The surface covered by the binder, an antibody Fv, combined helical residues and loops of a DUF6283 family protein from Nocardia. It offered two adjacent tyrosines, a largely nonpolar helical patch and a proline-rich loop bearing acidic side chains.

Target sequence: MTAPQHPHCDDPAEPIESVRHRKFPCAECPWRRDTAPGQFSQDRFDYLAATTGSPGQEVWLDAPLFACHKSPEGHEEACAGWLATVGYYHLGVRLAVHSKRLDPAALEAGPDWPELHTSYSDMVEAKAHRPETP

Starting binder: VH: QVQLQQSGDDLVKPGASVKLSCKASGYTFTPPSMDWIKQRPGQGLEWIGRIMILLEYVYYNEIFKGKATLTVDISSSTAYIQLSSLSSEDSAVYFCARKDLIINYLVYWGQGTSVTVSS VL: DIQMTQSPASLSASVGETVTITCRTSGDIGKSLAWYQQKQGKSPQLLVYNADKLLDGVPSRFSGSGSVTQYTLKISSLQPEDFGNYYCQHQDKTSITFGGGTKVEIK

Co-folded model of the target and the binder:
Amino acid sequence: MTAPQHPHCDDPAEPIESVRHRKFPCAECPWRRDTAPGQFSQDRFDYLAATTGSPGQEVWLDAPLFACHKSPEGHEEACAGWLATVGYYHLGVRLAVHSKRLDPAALEAGPDWPELHTSYSDMVEAKAHRPETP
Amino acid sequence: QVQLQQSGDDLVKPGASVKLSCKASGYTFTPPSMDWIKQRPGQGLEWIGRIMILLEYVYYNEIFKGKATLTVDISSSTAYIQLSSLSSEDSAVYFCARKDLIINYLVYWGQGTSVTVSS
Amino acid sequence: DIQMTQSPASLSASVGETVTITCRTSGDIGKSLAWYQQKQGKSPQLLVYNADKLLDGVPSRFSGSGSVTQYTLKISSLQPEDFGNYYCQHQDKTSITFGGGTKVEIK
């Protein structure tokens, strides 16, 4: 008597879903040094801090991605600027590259891109607006 | 103050292999990538490839596939290039270089390592 | 795959002259072009990036220009320390291509 076959083991492989991401930093992207400050509250950035690691302080596999704010809910796309600057400090991003769910070129800034902030803290300091600032 | 310190010059025999090193130092942490460039005596610059350090993923110039192998030891902040099956065409200065993170072009260069393949 | 043609291969000039080096590309590179200087026995040094942006600390007698497929490095009022080799460089996300180089010699 043969052991039962598990349907998932013998089914044709489903295509591995690629990580959704933008190909270029959008005009409003806070990672661009040329975008205006005051588009994002400090509370918004405090919430998004969980997406971003640093050297020796990488975020874990299940940490959220820094998604483009114009992405539809349920169809979030990782920001191109975030991927190209600090995305490799996200262990889920590294795993996605190794498992071919993300092209490693997404972790490089393009040749005609605007200049980007190089850390989360520098970006937040430049872009966050306090409601009561002069 | 990013510094790239390369290993000393080598004199090697045809058919051998050589492994050159490039140690990064400075206040910034692991750089995202390192590039390698070849320059034959009296000749121009030729890009060999780029290793994305934390990914250990390598982009090669097609003409160096099978000739060059780029690796990294993250714990020592050292990048390596191994050159195999050496011939006189491999006699050159080999540079490591890395991008400045803001301007996104190669700004920091090692001093170069001269490899001489003697017949 | 972008091909880079740099001209001239060499030139001779006197101190105080203005010289121009040209880099032509086989396709539109969107100003993704840099200029490097390399003195004898030294590593290359970046002068100009994004076709026309001067790196901090580079003398203002250096200037870059161009668009689409033709790019130019201009050295006004050439100084003794400017003699050496010059290279243009194109890059995309995953590759780099150098021009063939221009040797600038003292006349």
């Amino acid at each position: 008597m043969t052991a039962p076959q598990h349907p998932h083991c013998d089914d044709p492989a489903e295509p591995i879903e690629s990580v959704r991401h933008r190909k270029f930093p959008c005009a409003e992207c806070p990672w661009r040094r040329d975008t205006a400050p005051g588009q994002f509250s400090q509370d918004r950035f405090d919430y998004l801090a969980a997406t971003t690691g640093s050297p020796g302080q990488e975020v874990w596999l299940d940490a959220p991605l820094f998604a483009c704010h114009k992405s539809p809910e349920g169809h979030e796309e990782a920001c191109a600027g975030w991927l190209a600057t600090v995305g490799y400090y996200h262990l889920g991003v590294r795993l996605a590259v190794h498992s071919k769910r993300l092209d490693p070129a997404a972790l490089e800034a393009g040749p005609d891109w605007p200049e980007l902030h190089t850390s989360y803290s520098d970006m937040v300091e430049a872009k966050a607006h306090r409601p009561e600032t002069p | 103050q990013v510094q790239l310190q390369q290993s000393g010059d080598d004199l090697v025999k045809p058919g051998a292999s050589v492994k050159l090193s490039c140690k990064a130092s400075g206040y910034t942490f692991t750089p995202p990538s390192m590039d390698w460039i070849k320059q034959r005596p009296g000749q121009g610059l030729e890009w060999i490839g780029r290793i994305m350090i934390l990914l250990e993923y390598v982009y090669y110039n097609e003409i160096f596939k099978g000739k060059a192998t780029l690796t990294v030891d993250i714990s020592s902040s050292t990048a390596y290039i191994q050159l195999s099956s050496l011939s006189s065409e491999d006699s050159a200065v080999y540079f490591c270089a890395r991008k400045d993170l803001i301007i996104n072009y190669l700004v920091y260069w090692g001093q170069g390592t001269s490899v001489t393949v003697s017949s | 795959d972008i091909q880079m043609t740099q001209s001239p291969a060499s030139l001779s000039a006197s101190v105080g002259e203005t010289v121009t080096i040209t880099c032509r590309t086989s396709g539109d590179i969107g100003k993704s072009l840099a200029w490097y200087q390399q003195k004898q026995g030294k590593s290359p040094q970046l002068l100009v990036y994004n076709a026309d942006k001067l790196l901090d600390g580079v003398p203002s007698r250096f200037s870059g220009s161009g668009s689409v497929t033709q790019y130019t490095l201009k050295i006004s009022s050439l100084q003794p320390e400017d003699f050496g080799n010059y290279y243009c460089q194109h890059q995309d996300k995953t590759s780099i291509t150098f021009g063939g180089g221009t040797k600038v010699e003292i006349k």

All structures and binding changes described here were computed, not measured. Heavy- and light-chain residues carry the prefixes H: and L:, target residues have none, and numbering is sequential along each chain.

Round 1 paired H:Pro32Gln with L:Asp92Gly. The proline rested against Tyr88, and the aspartate grazed Pro111. The variant's predicted grip was far looser than that of the starting design, which remained the reference. No reliable binding pose emerged. Proline's rigid ring may have shaped its loop against Tyr88, but neither mutation was tested alone.

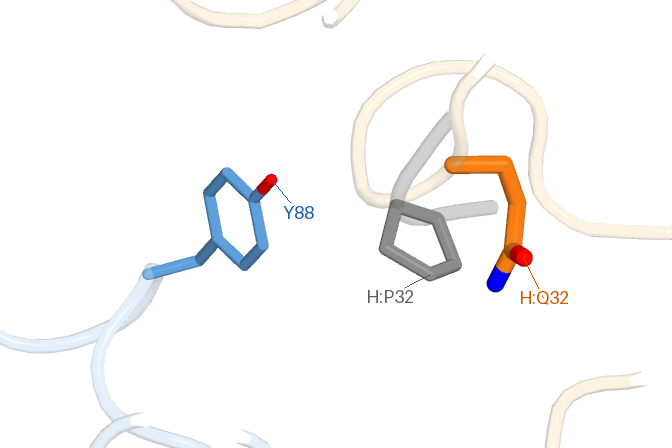
H:Pro32Gln is shown beside Tyr88, with the old side chain gray, the new one orange and the target blue. Dashes in these pictures mark polar contacts in a single prediction; only those that persist from model to model count as bonds in the text.

Round 2 combined H:Phe29His and H:Leu101Phe, where the original residues touched Pro55 and Thr118, respectively. The computed outcome for engagement was a large loss, and both were discarded. The binder could not be placed with confidence, perhaps because one contact became more polar and the other bulkier.

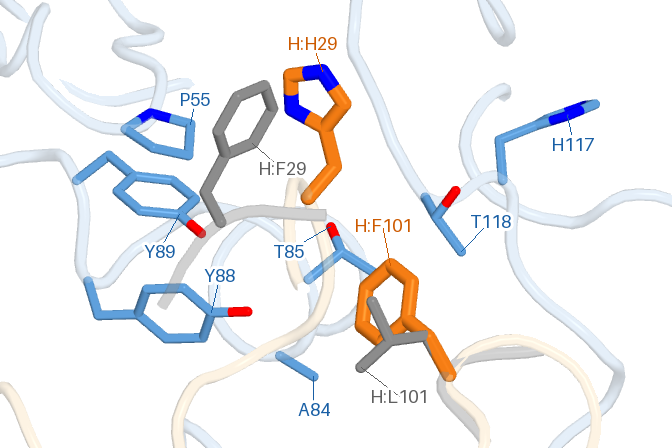
H:Phe29His and H:Leu101Phe are overlaid on the reference pose near Pro55, Tyr88, Tyr89 and Thr118.

In round 3, H:Thr30Tyr replaced a residue that brushed Tyr89, and H:Leu101Ile altered the contact with Thr118. Introducing them sharply decreased predicted affinity, so the reference stood. Without a dependable pose, crowding by the tyrosine and a poor fit of the β-branched isoleucine were only possibilities.

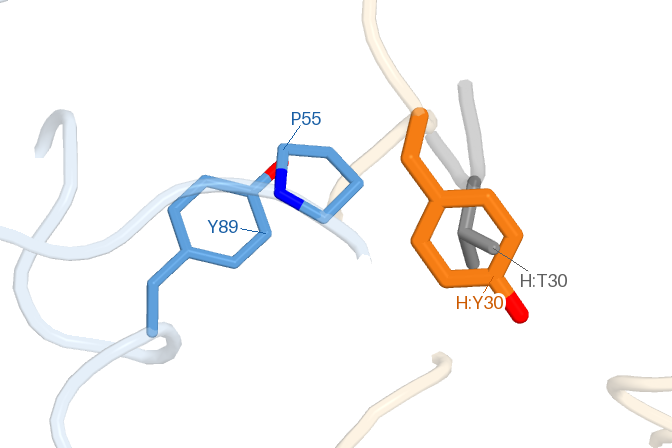
H:Thr30Tyr is shown with Pro55 and Tyr89.

Round 4 made H:Pro31Glu, at a position without steady target contact, and H:Leu55Ile, where leucine lay against the helical residues Arg94, Val97 and Leu107. This variant's modelled grip was tighter, and it became the reference. Isoleucine retained Arg94 and Leu107, while glutamate just reached Tyr88 and Tyr89. H:Thr28 now met Pro55, H:Thr30 hydrogen-bonded to Tyr89 and H:Asn104 to the Gly110 backbone, although L:Lys93 left Glu108. Removing this proline may have let the first heavy-chain loop, CDR-H1, settle against the tyrosines.

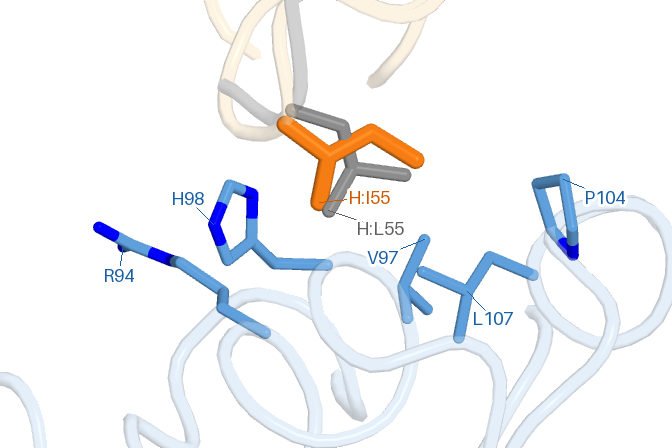
H:Leu55Ile is shown among Arg94, Val97, His98, Pro104 and Leu107.

Round 5 tried H:Glu31Ala and H:Lys99Arg. The glutamate lightly touched both tyrosines, and the lysine now only skimmed Glu108 and Ala109. The outcome for predicted engagement was a large loss, and neither was kept. Arginine formed a salt bridge with Glu108 and H:Tyr105 reached Pro111, while alanine grazed only Tyr88. Losing touch with Tyr89 may have mattered, but the contacts did not explain so large a decline.

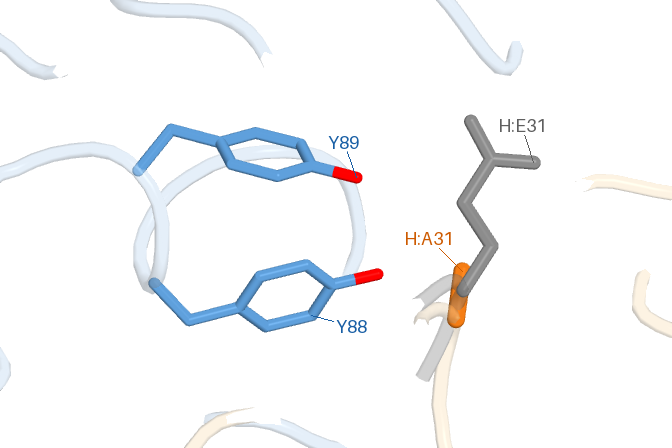
H:Glu31Ala is shown beside Tyr88 and Tyr89.

Round 6 joined H:Asn104Asp to L:Gly30Gln. The asparagine hydrogen-bonded to the backbone of Ala109 and Gly110, and the glycine just reached Asp112. These mutations greatly decreased computed affinity and were dropped. No trustworthy pose was found. Aspartate's charged side chain cannot donate hydrogen bonds and might have been repelled by this acidic loop.

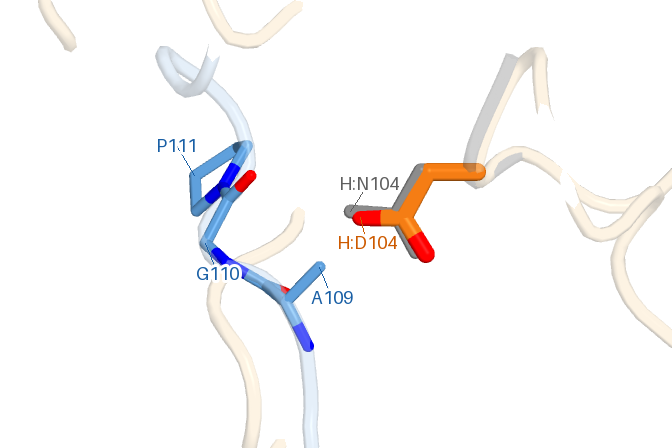
H:Asn104Asp is overlaid on the reference pose beside Ala109, Gly110 and Pro111.

In round 7, H:Ser33Gly removed a side chain grazing Glu108, and L:Ser32Asp replaced one that touched Pro111 and hydrogen-bonded to Asp112. The predicted grip was looser, leaving the reference unchanged. Glycine made no steady contact, and neighboring H:Pro32 lost Tyr88. Aspartate kept Pro111 and bonded to the Asp112 backbone, but brought two negative charges together. Repulsion, a more flexible CDR-H1 or both could have been responsible.

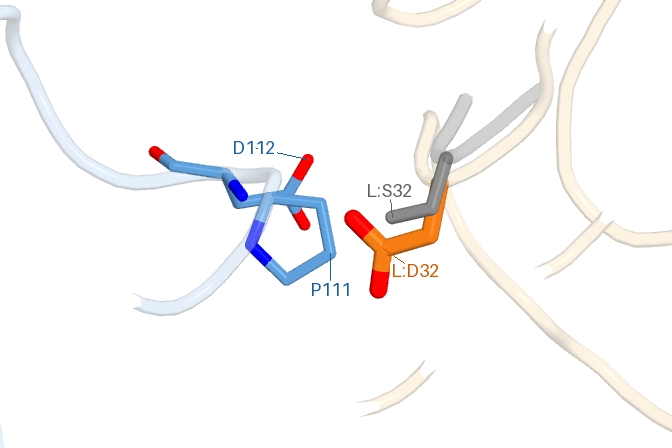
L:Ser32Asp is shown with Pro111 and Asp112.

Round 8 made H:Ile102Val and H:Asn104Arg in CDR-H3, where isoleucine touched Glu115 and asparagine bonded to the Ala109 and Gly110 backbone. The outcome for modelled engagement was an improvement, and both entered the reference. Valine touched Arg33 as well as Glu115, and L:Lys93 regained Glu108. Arginine lay along Ala109 and hydrogen-bonded to the backbone of Trp113 and Pro114. A long, positive hydrogen-bond donor plausibly suited the carbonyls of this acidic loop, though valine may have contributed.

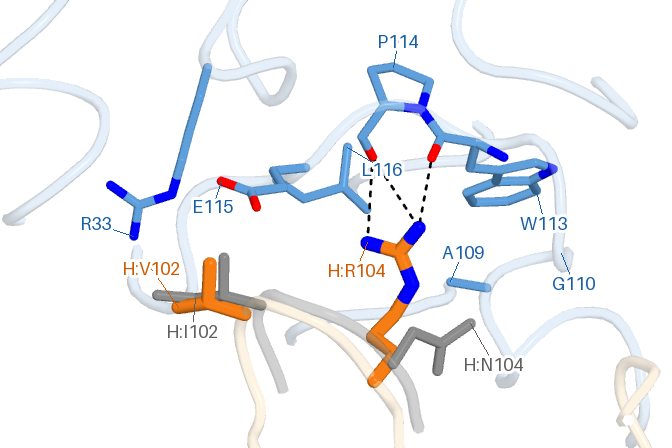
H:Asn104Arg and H:Ile102Val are shown with Arg33, Ala109, Trp113, Pro114 and Glu115.

Round 9 coupled H:Ile103Pro, at a residue brushing Glu115, with H:Arg104Asn, at the one bonded to Trp113 and Pro114. Introducing them greatly decreased predicted affinity, and the reference stood. Proline made no steady contact, asparagine bonded only to the Ala109 backbone, and H:Glu31 lost a hydrogen bond it had acquired with Tyr89. New packing elsewhere apparently could not offset these losses, and proline may also have distorted CDR-H3.

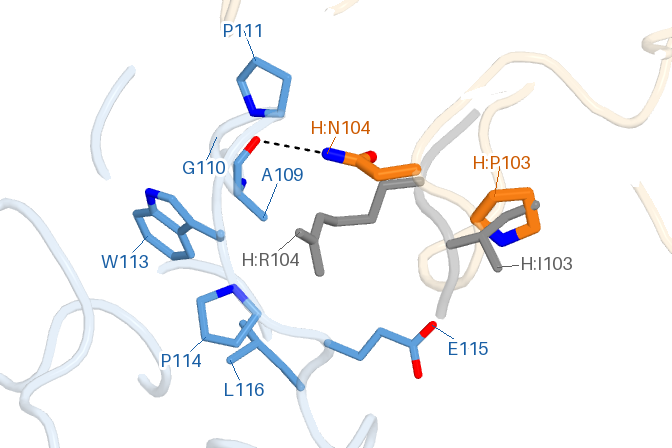
H:Arg104Asn and H:Ile103Pro are shown with Ala109, Trp113, Pro114 and Glu115.

Round 10 tested H:Thr28Ile and L:Ser32Val, replacing small polar residues against Pro55 and Pro111, respectively. The computed grip was about as tight as before, and the pair was not adopted. Both proline contacts persisted and valine also touched Asp112. Elsewhere, heavy-chain contacts grew while L:Thr94 lost Ala105. Extra hydrophobic surface at these positions seemed to offer little.

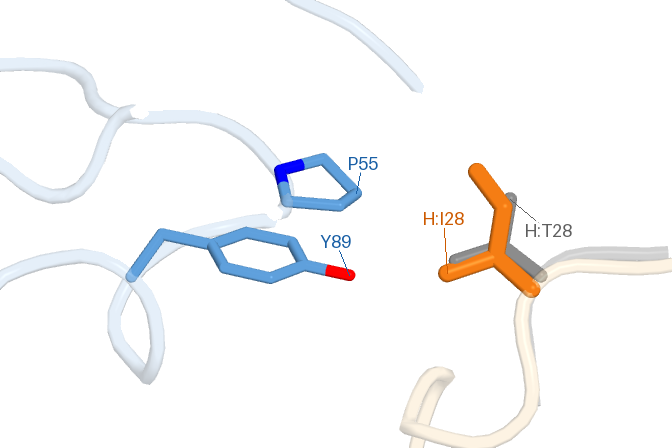
H:Thr28Ile is shown near Pro55 and Tyr89.

Round 11 combined H:Leu54Phe and L:Thr94Ile. The leucine nestled among Tyr88, Tyr89 and Arg94, and the threonine touched Ala105. The outcome for predicted engagement was essentially no change, so the reference was retained. Isoleucine kept Ala105, and phenylalanine kept the tyrosines but lost Arg94. H:Met52 gained Leu107, while CDR-H1 lost its Pro55 contact and its hydrogen bonds to Tyr89. The larger ring may simply have traded one set of interactions for another.

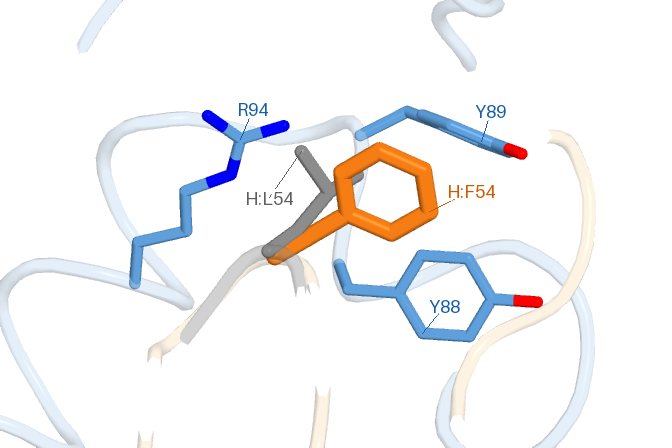
H:Leu54Phe is shown with Tyr88, Tyr89 and Arg94.

In round 12, H:Glu31Leu replaced a residue that lay against Tyr89 and hydrogen-bonded to it, and L:Ser95Thr changed one without steady contact. Introducing them decreased modelled affinity, and both were set aside. Threonine made no steady contact either, leucine merely grazed Tyr88, and H:Thr30 also lost its bond to Tyr89. Together with the alanine variant, this suggested a preference for a polar partner beside Tyr89.

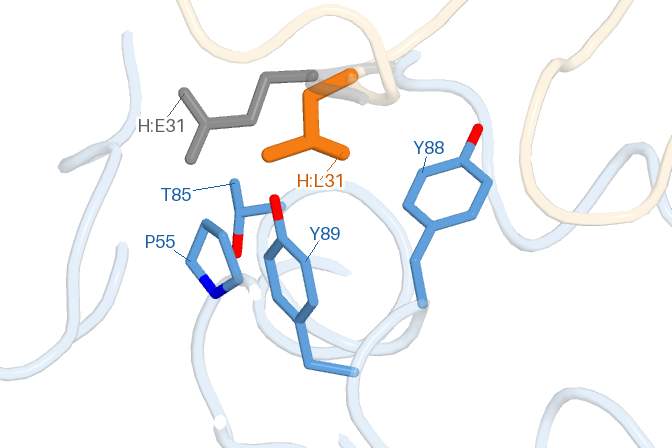
H:Glu31Leu is shown with Pro55, Thr85, Tyr88 and Tyr89.

Round 13 paired H:Leu106Phe, at a position lacking steady target contact, with L:Asp92Gly, where aspartate brushed Pro111. The predicted grip was tighter, and this variant became the reference. Neither new residue added a contact. H:Ser33 gained a hydrogen bond to Glu108 and H:Met52 met Leu107, while L:Ser32 and L:Lys93 gave up some packing. The benefit was probably indirect, perhaps through repositioned loops. Tolerance of L:Asp92Gly here also cast suspicion on H:Pro32Gln in round 1.

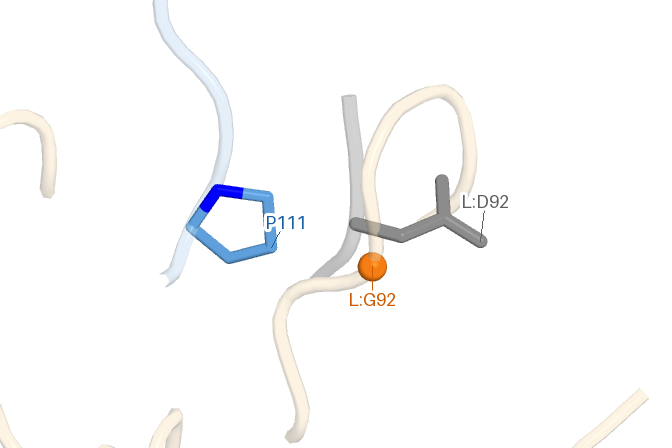
L:Asp92Gly is shown beside Pro111.

Round 14 made H:Thr30Ser and H:Pro32Ile, where threonine bonded to Tyr89 and proline rested on Tyr88. The computed outcome for engagement was a large loss, and neither was carried forward. The pose was uncertain. Since serine preserved the hydroxyl, and an earlier variant lacking this proline had fared similarly, losing the ring seemed the likelier cause.

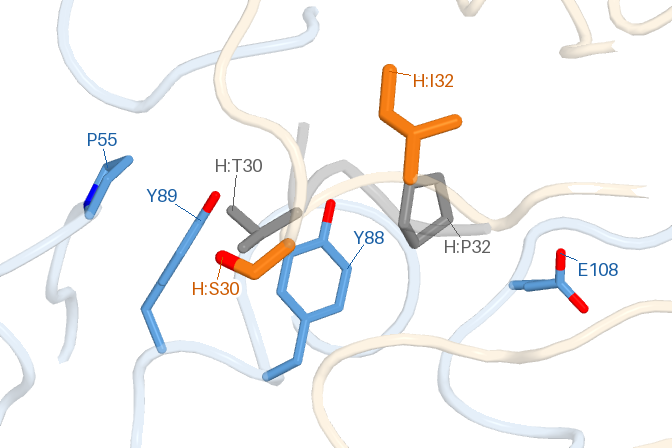
H:Thr30Ser and H:Pro32Ile are overlaid on the reference pose near Pro55, Tyr88, Tyr89 and Glu108.

Round 15 combined H:Tyr59Asn and H:Arg104Ser. Both original residues hydrogen-bonded to target backbone, tyrosine at Ala105 and arginine at Trp113 and Pro114. Introducing the pair steeply decreased predicted affinity, and the reference held. No reliable pose remained, possibly because the shorter side chains could not span those distances.

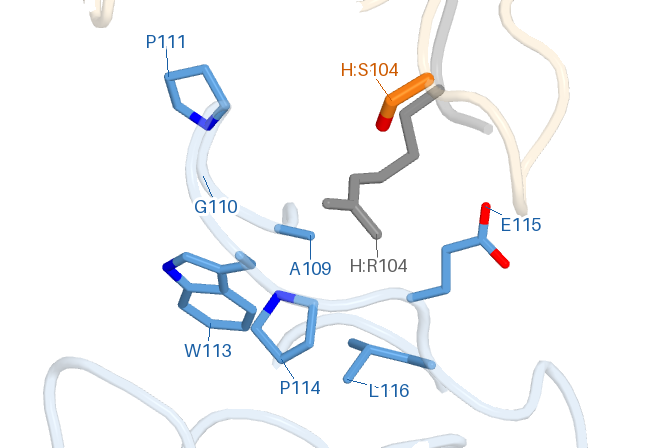
H:Arg104Ser is overlaid on the reference pose near Ala109, Trp113 and Pro114.

The best design came from round 13 and was predicted to bind far better than the start. It carried H:Pro31Glu, H:Leu55Ile, H:Ile102Val, H:Asn104Arg, H:Leu106Phe and L:Asp92Gly.

Final binder: VH: QVQLQQSGDDLVKPGASVKLSCKASGYTFTEPSMDWIKQRPGQGLEWIGRIMILIEYVYYNEIFKGKATLTVDISSSTAYIQLSSLSSEDSAVYFCARKDLVIRYFVYWGQGTSVTVSS VL: DIQMTQSPASLSASVGETVTITCRTSGDIGKSLAWYQQKQGKSPQLLVYNADKLLDGVPSRFSGSGSVTQYTLKISSLQPEDFGNYYCQHQGKTSITFGGGTKVEIK

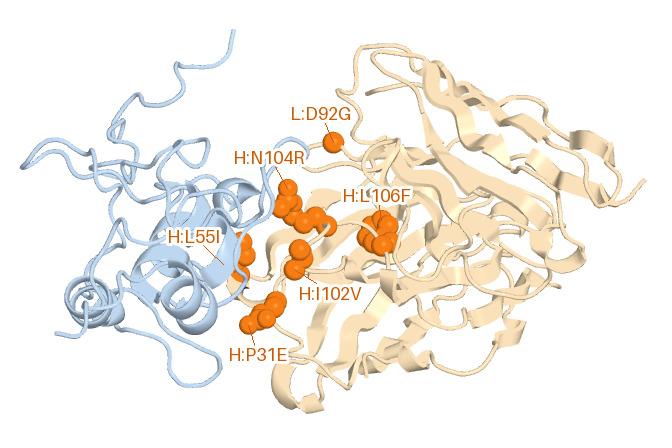
The final complex is shown with the target pale blue, the binder pale orange and the mutated side chains as orange spheres.

The predictions favored an interface carried mainly by the heavy chain, although paired mutations left each residue's share uncertain. Around Tyr88 and Tyr89, they favored rigid H:Pro32, hydrogen-bonding H:Thr30 and H:Glu31, and a hydrophobic residue such as H:Leu54. The helical patch took nonpolar H:Met52 and H:Ile55, with H:Tyr57 against Pro104 and H:Tyr59 reaching the Ala105 backbone. The acidic loop suited donors and positive charges: H:Ser33 and a salt bridge from H:Arg50 at Glu108, and the long H:Arg104 at the Trp113 and Pro114 backbone. Aliphatic H:Leu101 and H:Val102 covered Thr118 and Glu115. The predictions argued against replacing H:Pro32 or H:Leu101, making H:Glu31 nonpolar, shortening the side chains that reached target backbone, and adding negative charge beside the loop from Glu108 to Glu115.